Q: The target is a DUF985 domain-containing protein from Brevundimonas, possibly just one domain of it.

Target sequence: MDFTVEEVIGNLGLQALDDGVWERAMAAAGGAEPCGVVSAYRLLTPEASHDWRAVEAEELWTVYMGAALEVELATEAGVRLETLTAGSGRWLTVPEGGWIRTRAIGGWCLAGRIGPVQGVGLS

Starting design, a 78-residue minibinder: SKREAMIRAILLHIMDGSRVGPSISKTDINFLKERAQNGKEVTEEIVKEVIEKNPELKEFFSSDKGKEVYRKIREALQ

This is the structural model for those sequences.
């Protein structure tokens, strides 16, 4: 892999969302997103906040390139850690009704997210 | 439908990801493959319908690059 973080941001048209987070949600030209479900590219750096956030609707997560992404899922039963890596092809299902936080490990991470529009900032 | 919205979302990702590299589209095509194998949530017919309903997707998948990507999607869906 030979892309710089600046090349990924530029090539995908990512916009600064928060400290250490860039994102672009896919929206059809001239139209509303059906059922409130959007896909987004999200680039995270280790500087990004990884505060807990409630999961109010199912989210799907993957990692395309860069560093691994740790995804922590919290329920009344406890906290579970999932690690997503580039090249695995895995999409993690995050069920509604719990809490999530994400952290890029040791470098920047280009992730994919499918879910409700407002899953930004405080993942 | 929610299924169609999900398929639309991933197809838009595939289209835009093609500007970065094939590893991105491979990951997203694998998503479709898994959903087709597990409970038949995705079929080629549904993918075609979603493409036809969305002009941006229709235009992309009519291009030379889009045709190559569609071939890979069809292969994955069997």
């Amino acid at each position: 892999m030979d892309f710089t973080v600046e090349e990924v941001i530029g090539n995908l048209g990512l916009q600064a969302l928060d400290d250490g987070v860039w994102e672009r949600a896919m929206a059809a030209a001239g139209g509303a997103e059906p059922c409130g479900v959007v896909s987004a590219y999200r680039l995270l750096t280790p500087e990004a906040s990884h505060d807990w956030r409630a999961v109010e609707a199912e989210e799907l997560w993957t990692v395309y390139m860069g560093a691994a992404l740790e995804v922590e899922l919290a329920t009344e039963a406890g906290v579970r850690l999932e690690t997503l890596t580039a090249g695995s092809g895995r999409w993690l299902t995050v069920p509604e009704g719990g809490w999530i936080r994400t952290r890029a490990i040791g470098g920047w991470c280009l992730a994919g997210r499918i879910g409700p529009v407002q899953g930004v900032g405080l993942s | 439908s929610k299924r169609e919205a999900m398929i639309r979302a991933i197809l838009l990702h595939i289209m835009d990801g093609s500007r970065v590299g094939p590893s991105i589209s491979k990951t997203d095509i694998n998503f479709l493959k898994e959903r087709a194998q597990n409970g038949k949530e995705v079929t080629e017919e549904i993918v075609k319908e979603v493409i036809e309903k969305n002009p941006e997707l229709k235009e992309f998948f009519s291009s030379d690059k889009g045709k190559e990507v569609y071939r890979k999607i069809r292969e994955a869906l069997q």

Where is the site?

A: Mostly on target strands carrying Ser39, Tyr41, Leu60 and Tyr64, flanked by loop residues such as Met26 and Trp91. The binder's first two helices lie against it. All structures and binding outcomes here are computed, and none is measured.

Q: What happens when the binder takes R8E, H13L and V20A?

A: The mutant ranks lower than the start, with no reliable pose. Binder Arg8 had a salt bridge to target Glu33, which glutamate would probably repel. Leucine cannot replace His13's hydrogen bond to target Tyr64, and alanine offers less than Val20 to target Phe3, Leu12 and Met65.

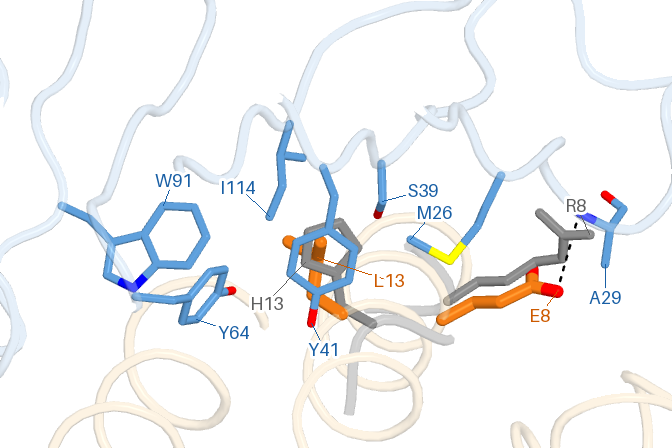
H13L and R8E with target Met26, Ser39, Tyr41 and Tyr64, showing old side chains in gray, new ones in orange and target residues in blue. Throughout, dashed lines are the polar contacts of just the one model drawn; some don't hold up in repeat predictions, and the text doesn't count them.

Q: And R8M, D16H and V20R?

A: This also ranks lower, and its placement is uncertain. The mutations remove both salt bridges, binder Arg8 to target Glu33 and binder Asp16 to target Arg24, and put a charge where Val20 met greasy side chains. Any of these could matter.

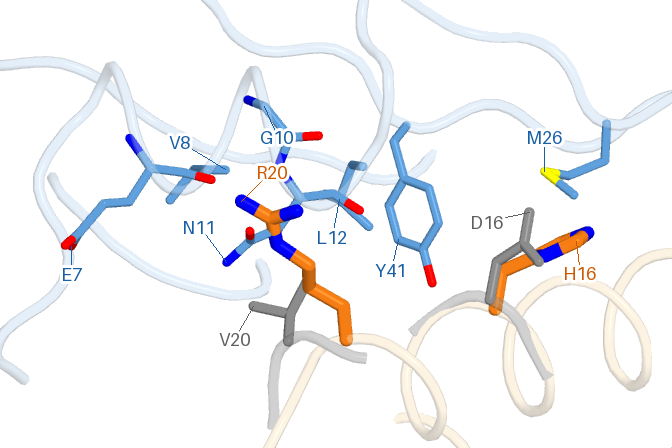
D16H and V20R, laid onto the earlier design's pose, with target Asn11, Leu12, Met26 and Tyr41.

Q: How about L12I with T27I?

A: The pair ranks lower, without a dependable structure. Binder Leu12 rested on target Met26, while Thr27 sat among target Thr62, Tyr64, Gly89 and Trp91. Isoleucine may be too bulky for that second spot.

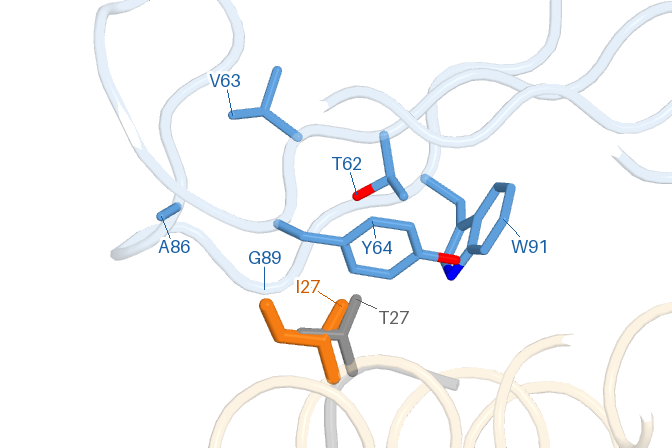
T27I with target Thr62, Tyr64, Gly89 and Trp91.

Q: What do M6L, H13Q and F31L do?

A: They rank far higher and become the running best. Binder Gln13 keeps histidine's hydrogen bond to target Tyr64, while binder Asp16 gains one to target Tyr41. In helix 2, Leu31 covers target Leu60 and Trp91 as phenylalanine did, and helix 1's Leu6 only grazes the target. The smaller residue at 31 may let the helices settle better, but the three mutations share the credit.

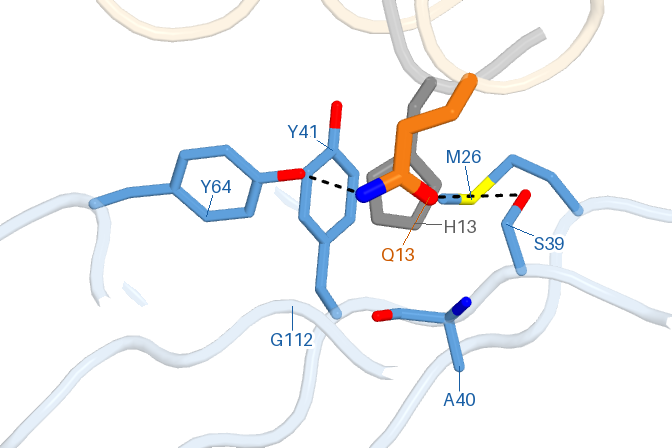
H13Q with target Met26, Ser39, Tyr41 and Tyr64.

Q: On that background, what about G17A and S23E?

A: The mutant ranks higher, so both carry forward. Binder Gly17 made a backbone hydrogen bond to target Tyr41; Ala17 just brushes that ring, and binder Gln13 now bonds to it. Position 23 has no lasting target contact either way. Alanine suits a helix better than glycine, so a steadier helix 1 is one possible reason.

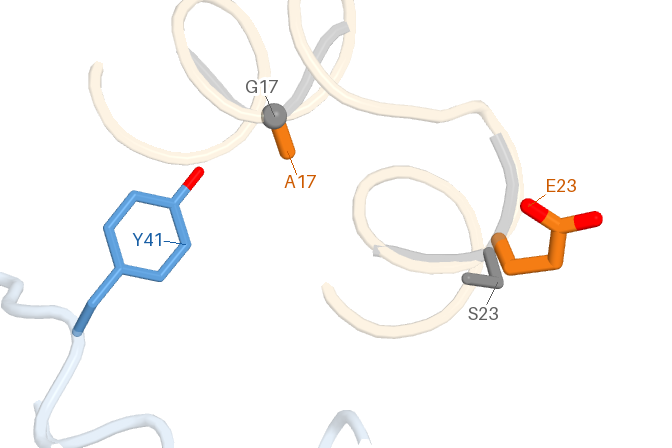
G17A and S23E with target Tyr41.

Q: How do I24G, T27I and L31A fare?

A: They rank far lower than the running best, and no convincing pose emerges. Binder Ile24 lay against target Tyr41 and Tyr64, and Leu31 against target Leu60 and Trp91. Trimming both probably strips much of helix 2's hydrophobic surface, while Ile27 may crowd its neighbours.

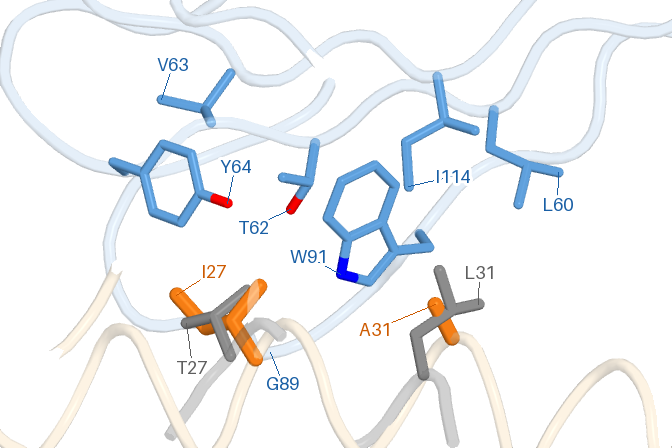
T27I and L31A with target Leu60, Thr62, Tyr64 and Trp91.

Q: And A9F with D28E?

A: This mutant ranks far lower too, with its position unresolved. Binder Ala9 sat against target Val37 and Val38, its backbone bonded to target Ser39, so a rigid ring may not fit. The longer Glu28 could also disturb the hydrogen bond Asp28 made to target Tyr64.

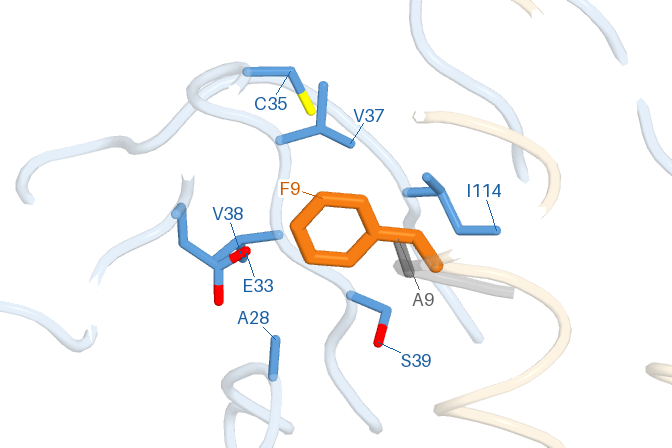
A9F with target Val37, Val38 and Ser39.

Q: What comes of S25K, L31Q and Y70F?

A: A far lower ranking, and no trustworthy pose. Of the three binder residues, only Leu31 had steady target contacts. The likeliest problem is a polar amide facing target Leu60 and Trp91, though the other mutations could affect the fold.

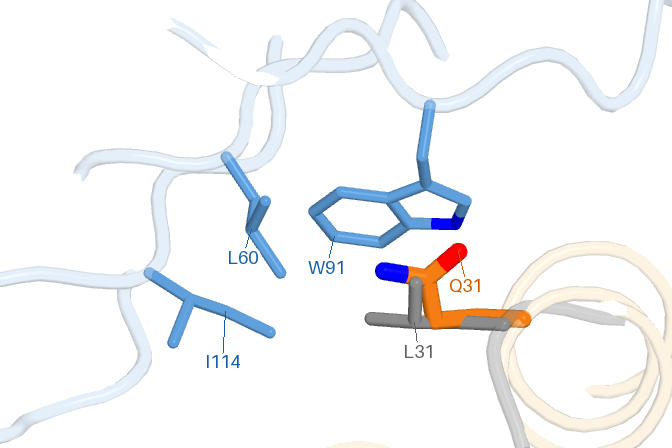
L31Q with target Leu60 and Trp91.

Q: What about R8N, V20A and L31I?

A: Together they rank far lower. Binder Arg8 had leaned on target Ala28, whereas Asn8 hydrogen-bonds to target Glu33. Ala20 loosens valine's contact with target Leu12, and Ile31 still meets target Leu60 and Trp91. Thinner packing or a different side-chain shape may contribute, but the contacts hardly explain so large a drop.

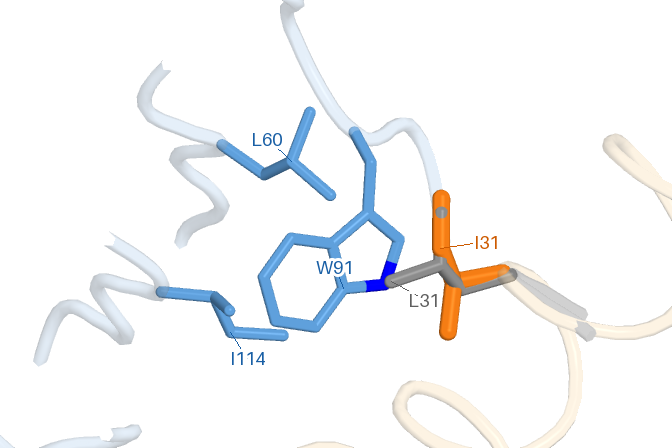
L31I with target Leu60 and Trp91.

Q: How does the binder respond to A9Q and A17M?

A: It ranks about the same, and neither is kept. Binder Gln9 hydrogen-bonds to target Ser39, so this position can take a larger, flexible residue. Met17 reaches target Leu12, Tyr41 and Tyr64, much more than alanine did. Losses elsewhere, including binder Gln13's bond to target Tyr41, may cancel those gains.

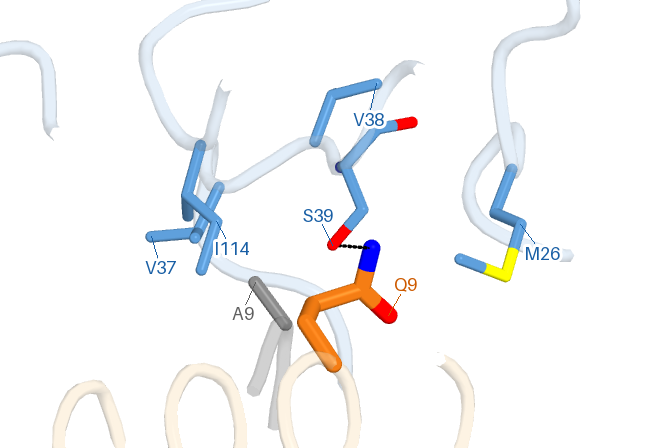
A9Q with target Val37, Val38 and Ser39.

Q: And I24F with L31Y?

A: The ranking is far lower, with no clear placement. Binder Ile24 fitted against the two target tyrosines and Leu31 against target Leu60 and Trp91. Two aromatic rings may be more than helix 2 can accommodate, and tyrosine brings a hydroxyl to a greasy patch.

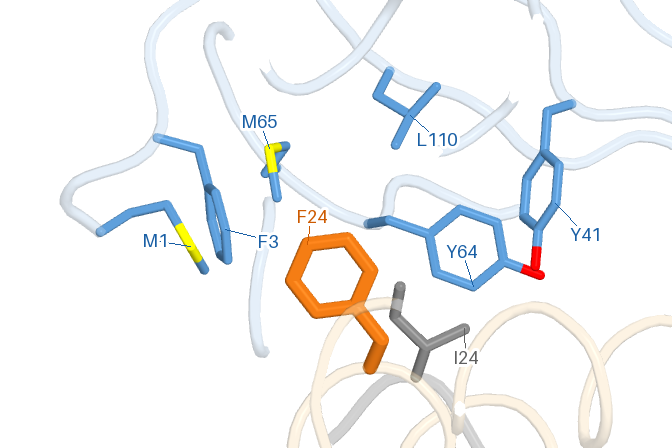
I24F with target Tyr41, Tyr64 and Met65.

Q: What happens with I10A, T27V and E56Q?

A: The mutant ranks far lower. Binder Ala10 loses isoleucine's faint touch on target Ile114, and Gln56 gains a bond to the backbone of target Ala29. Val27 keeps most of threonine's contacts but loses target Gly89. These shifts are small for the outcome; the missing hydroxyl or poorer packing inside the binder might be responsible.

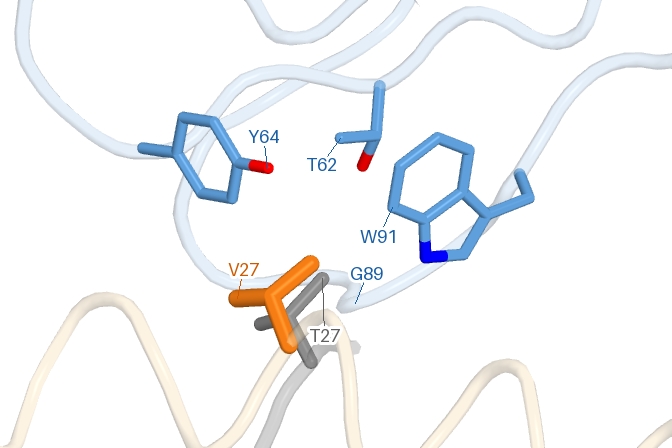
T27V with target Thr62, Tyr64, Gly89 and Trp91.

Q: How about L12M and Q13N?

A: These rank far lower. Binder Met12 only skims the target around Ala28, where leucine had packed. The shorter Asn13 hydrogen-bonds to target Ser39 and Tyr64 but gives up glutamine's contacts with target Met26 and Tyr41. That suggests reach matters as well as hydrogen bonding.

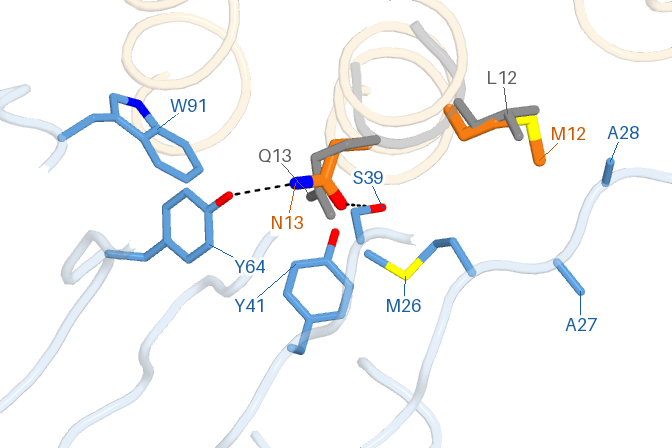
Q13N and L12M with target Met26, Ala28, Ser39, Tyr41 and Tyr64.

Q: What do D28L, E49K and E52D bring?

A: A higher ranking, making this the running best. Binder Leu28 trades aspartate's hydrogen bond to target Tyr64 for packing against both that ring and target Trp91. Covering aromatic rings with a hydrocarbon plausibly beats burying a charge beside them. Binder positions 49 and 52 make no steady target contact, though their contribution cannot be excluded.

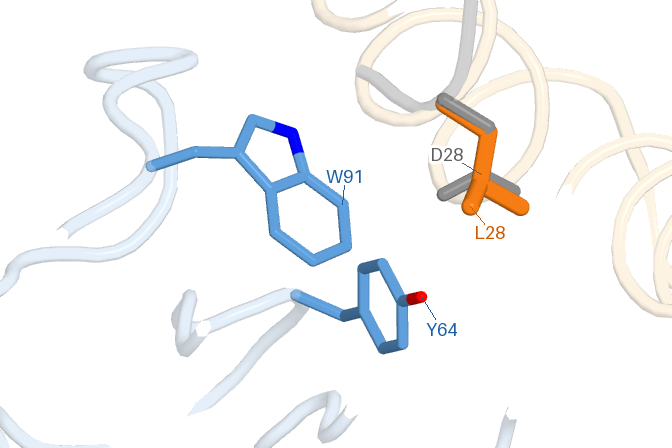
D28L with target Tyr64 and Trp91.

Q: From there, what about L6F, Q13H and R35L?

A: The mutant ranks lower. Binder Phe6 packs more fully than leucine on target Val37, Leu60 and Ile114, but Leu35 loses arginine's contact with target Leu60. His13 hydrogen-bonds to target Ser39 in place of Tyr64. Binder Ile24 and Thr27 each lose a contact too, so added bulk may be nudging helix 2 out of place.

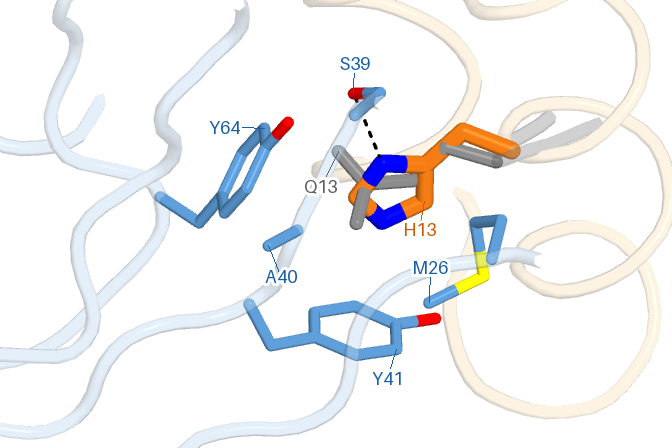
Q13H with target Met26, Ser39, Tyr41 and Tyr64.

Q: And I10V with E34V?

A: The ranking is essentially level, and the running best stays. Binder Val10 brushes target Ile114 as isoleucine did, and Val34 drops glutamate's slight contact with target Gly89 and Trp91. Both positions seem peripheral to the interface.

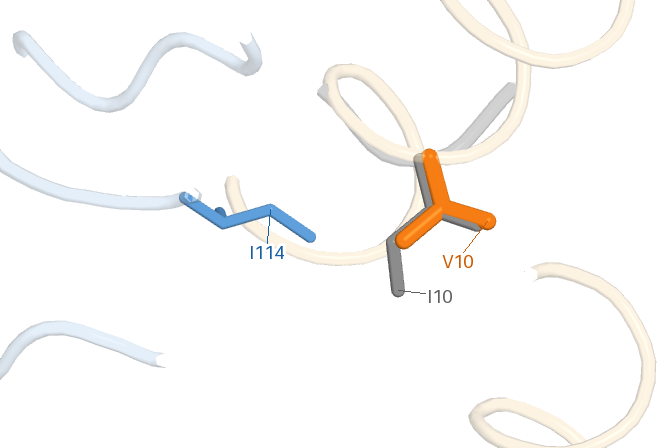
I10V with target Ile114.

Q: What is the effect of A9D and R35T?

A: They rank far lower, leaving the pose in doubt. Aspartate at binder position 9 would press a charge against target Val37 and Val38, likely a costly place to shed water. Thr35 is probably too short to reach target Leu60 as arginine did.

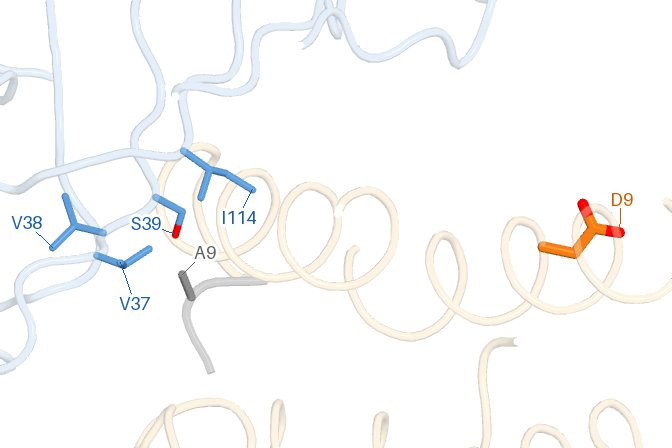
A9D, laid onto the earlier design's pose, with target Val37, Val38 and Ser39.

Q: How about D16N and L31A?

A: This pair ranks far lower, with no reliable structure. Neutral asparagine cannot keep binder Asp16's salt bridge to target Arg24, and alanine would leave target Leu60 and Trp91 less covered than Leu31 did. Either loss could account for it.

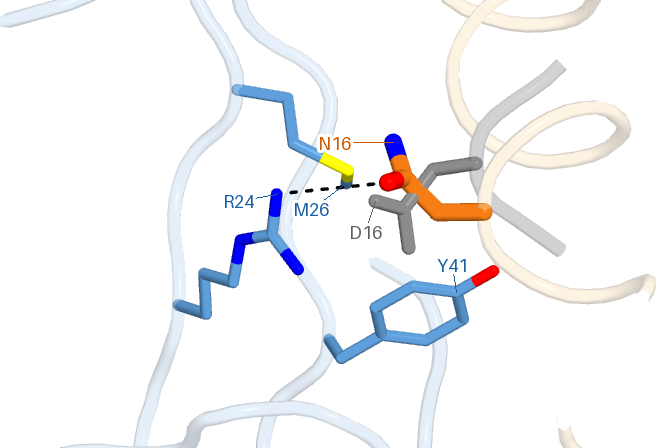
D16N with target Arg24, Met26 and Tyr41.

Q: Which design is best overall?

A: The one carrying M6L, H13Q, G17A, S23E, D28L, F31L, E49K and E52D. It ranks far higher than the start, and its interface is predicted with confidence.

Final sequence: SKREALIRAILLQIMDASRVGPEISKTLINLLKERAQNGKEVTEEIVKKVIDKNPELKEFFSSDKGKEVYRKIREALQ

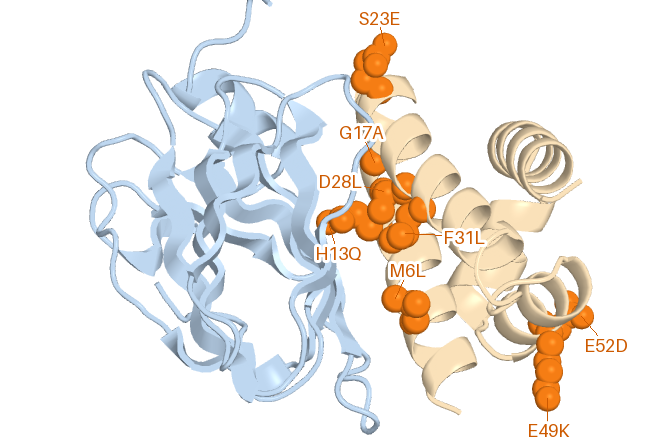
The final complex, with the target pale blue, the binder pale orange and side chains that differ from the start as orange spheres.

Q: What does this target want from a binder?

A: On binder helix 1, the predictions favor alanine or an uncharged, flexible residue at 9, against target Val37 and Val38, and glutamine at 13, reaching target Met26, Tyr41 and Tyr64. Arg8 and Asp16 complement target Glu33 and Arg24, while Ala17 and Val20 sit beside target Tyr41 and Leu12.

On helix 2, they favor medium-sized aliphatic side chains, Ile24, Leu28 and Leu31, over target Tyr41, Tyr64, Trp91 and Leu60. Thr27 fits beside target Thr62, and Arg35 reaches target Leu60.

They disfavor a ring or charge at binder position 9, a neutral residue at 16, shrinking or enlarging 24, and replacing Thr27 or Leu31. Because the mutations always come in groups, these preferences are inferences about predicted binding.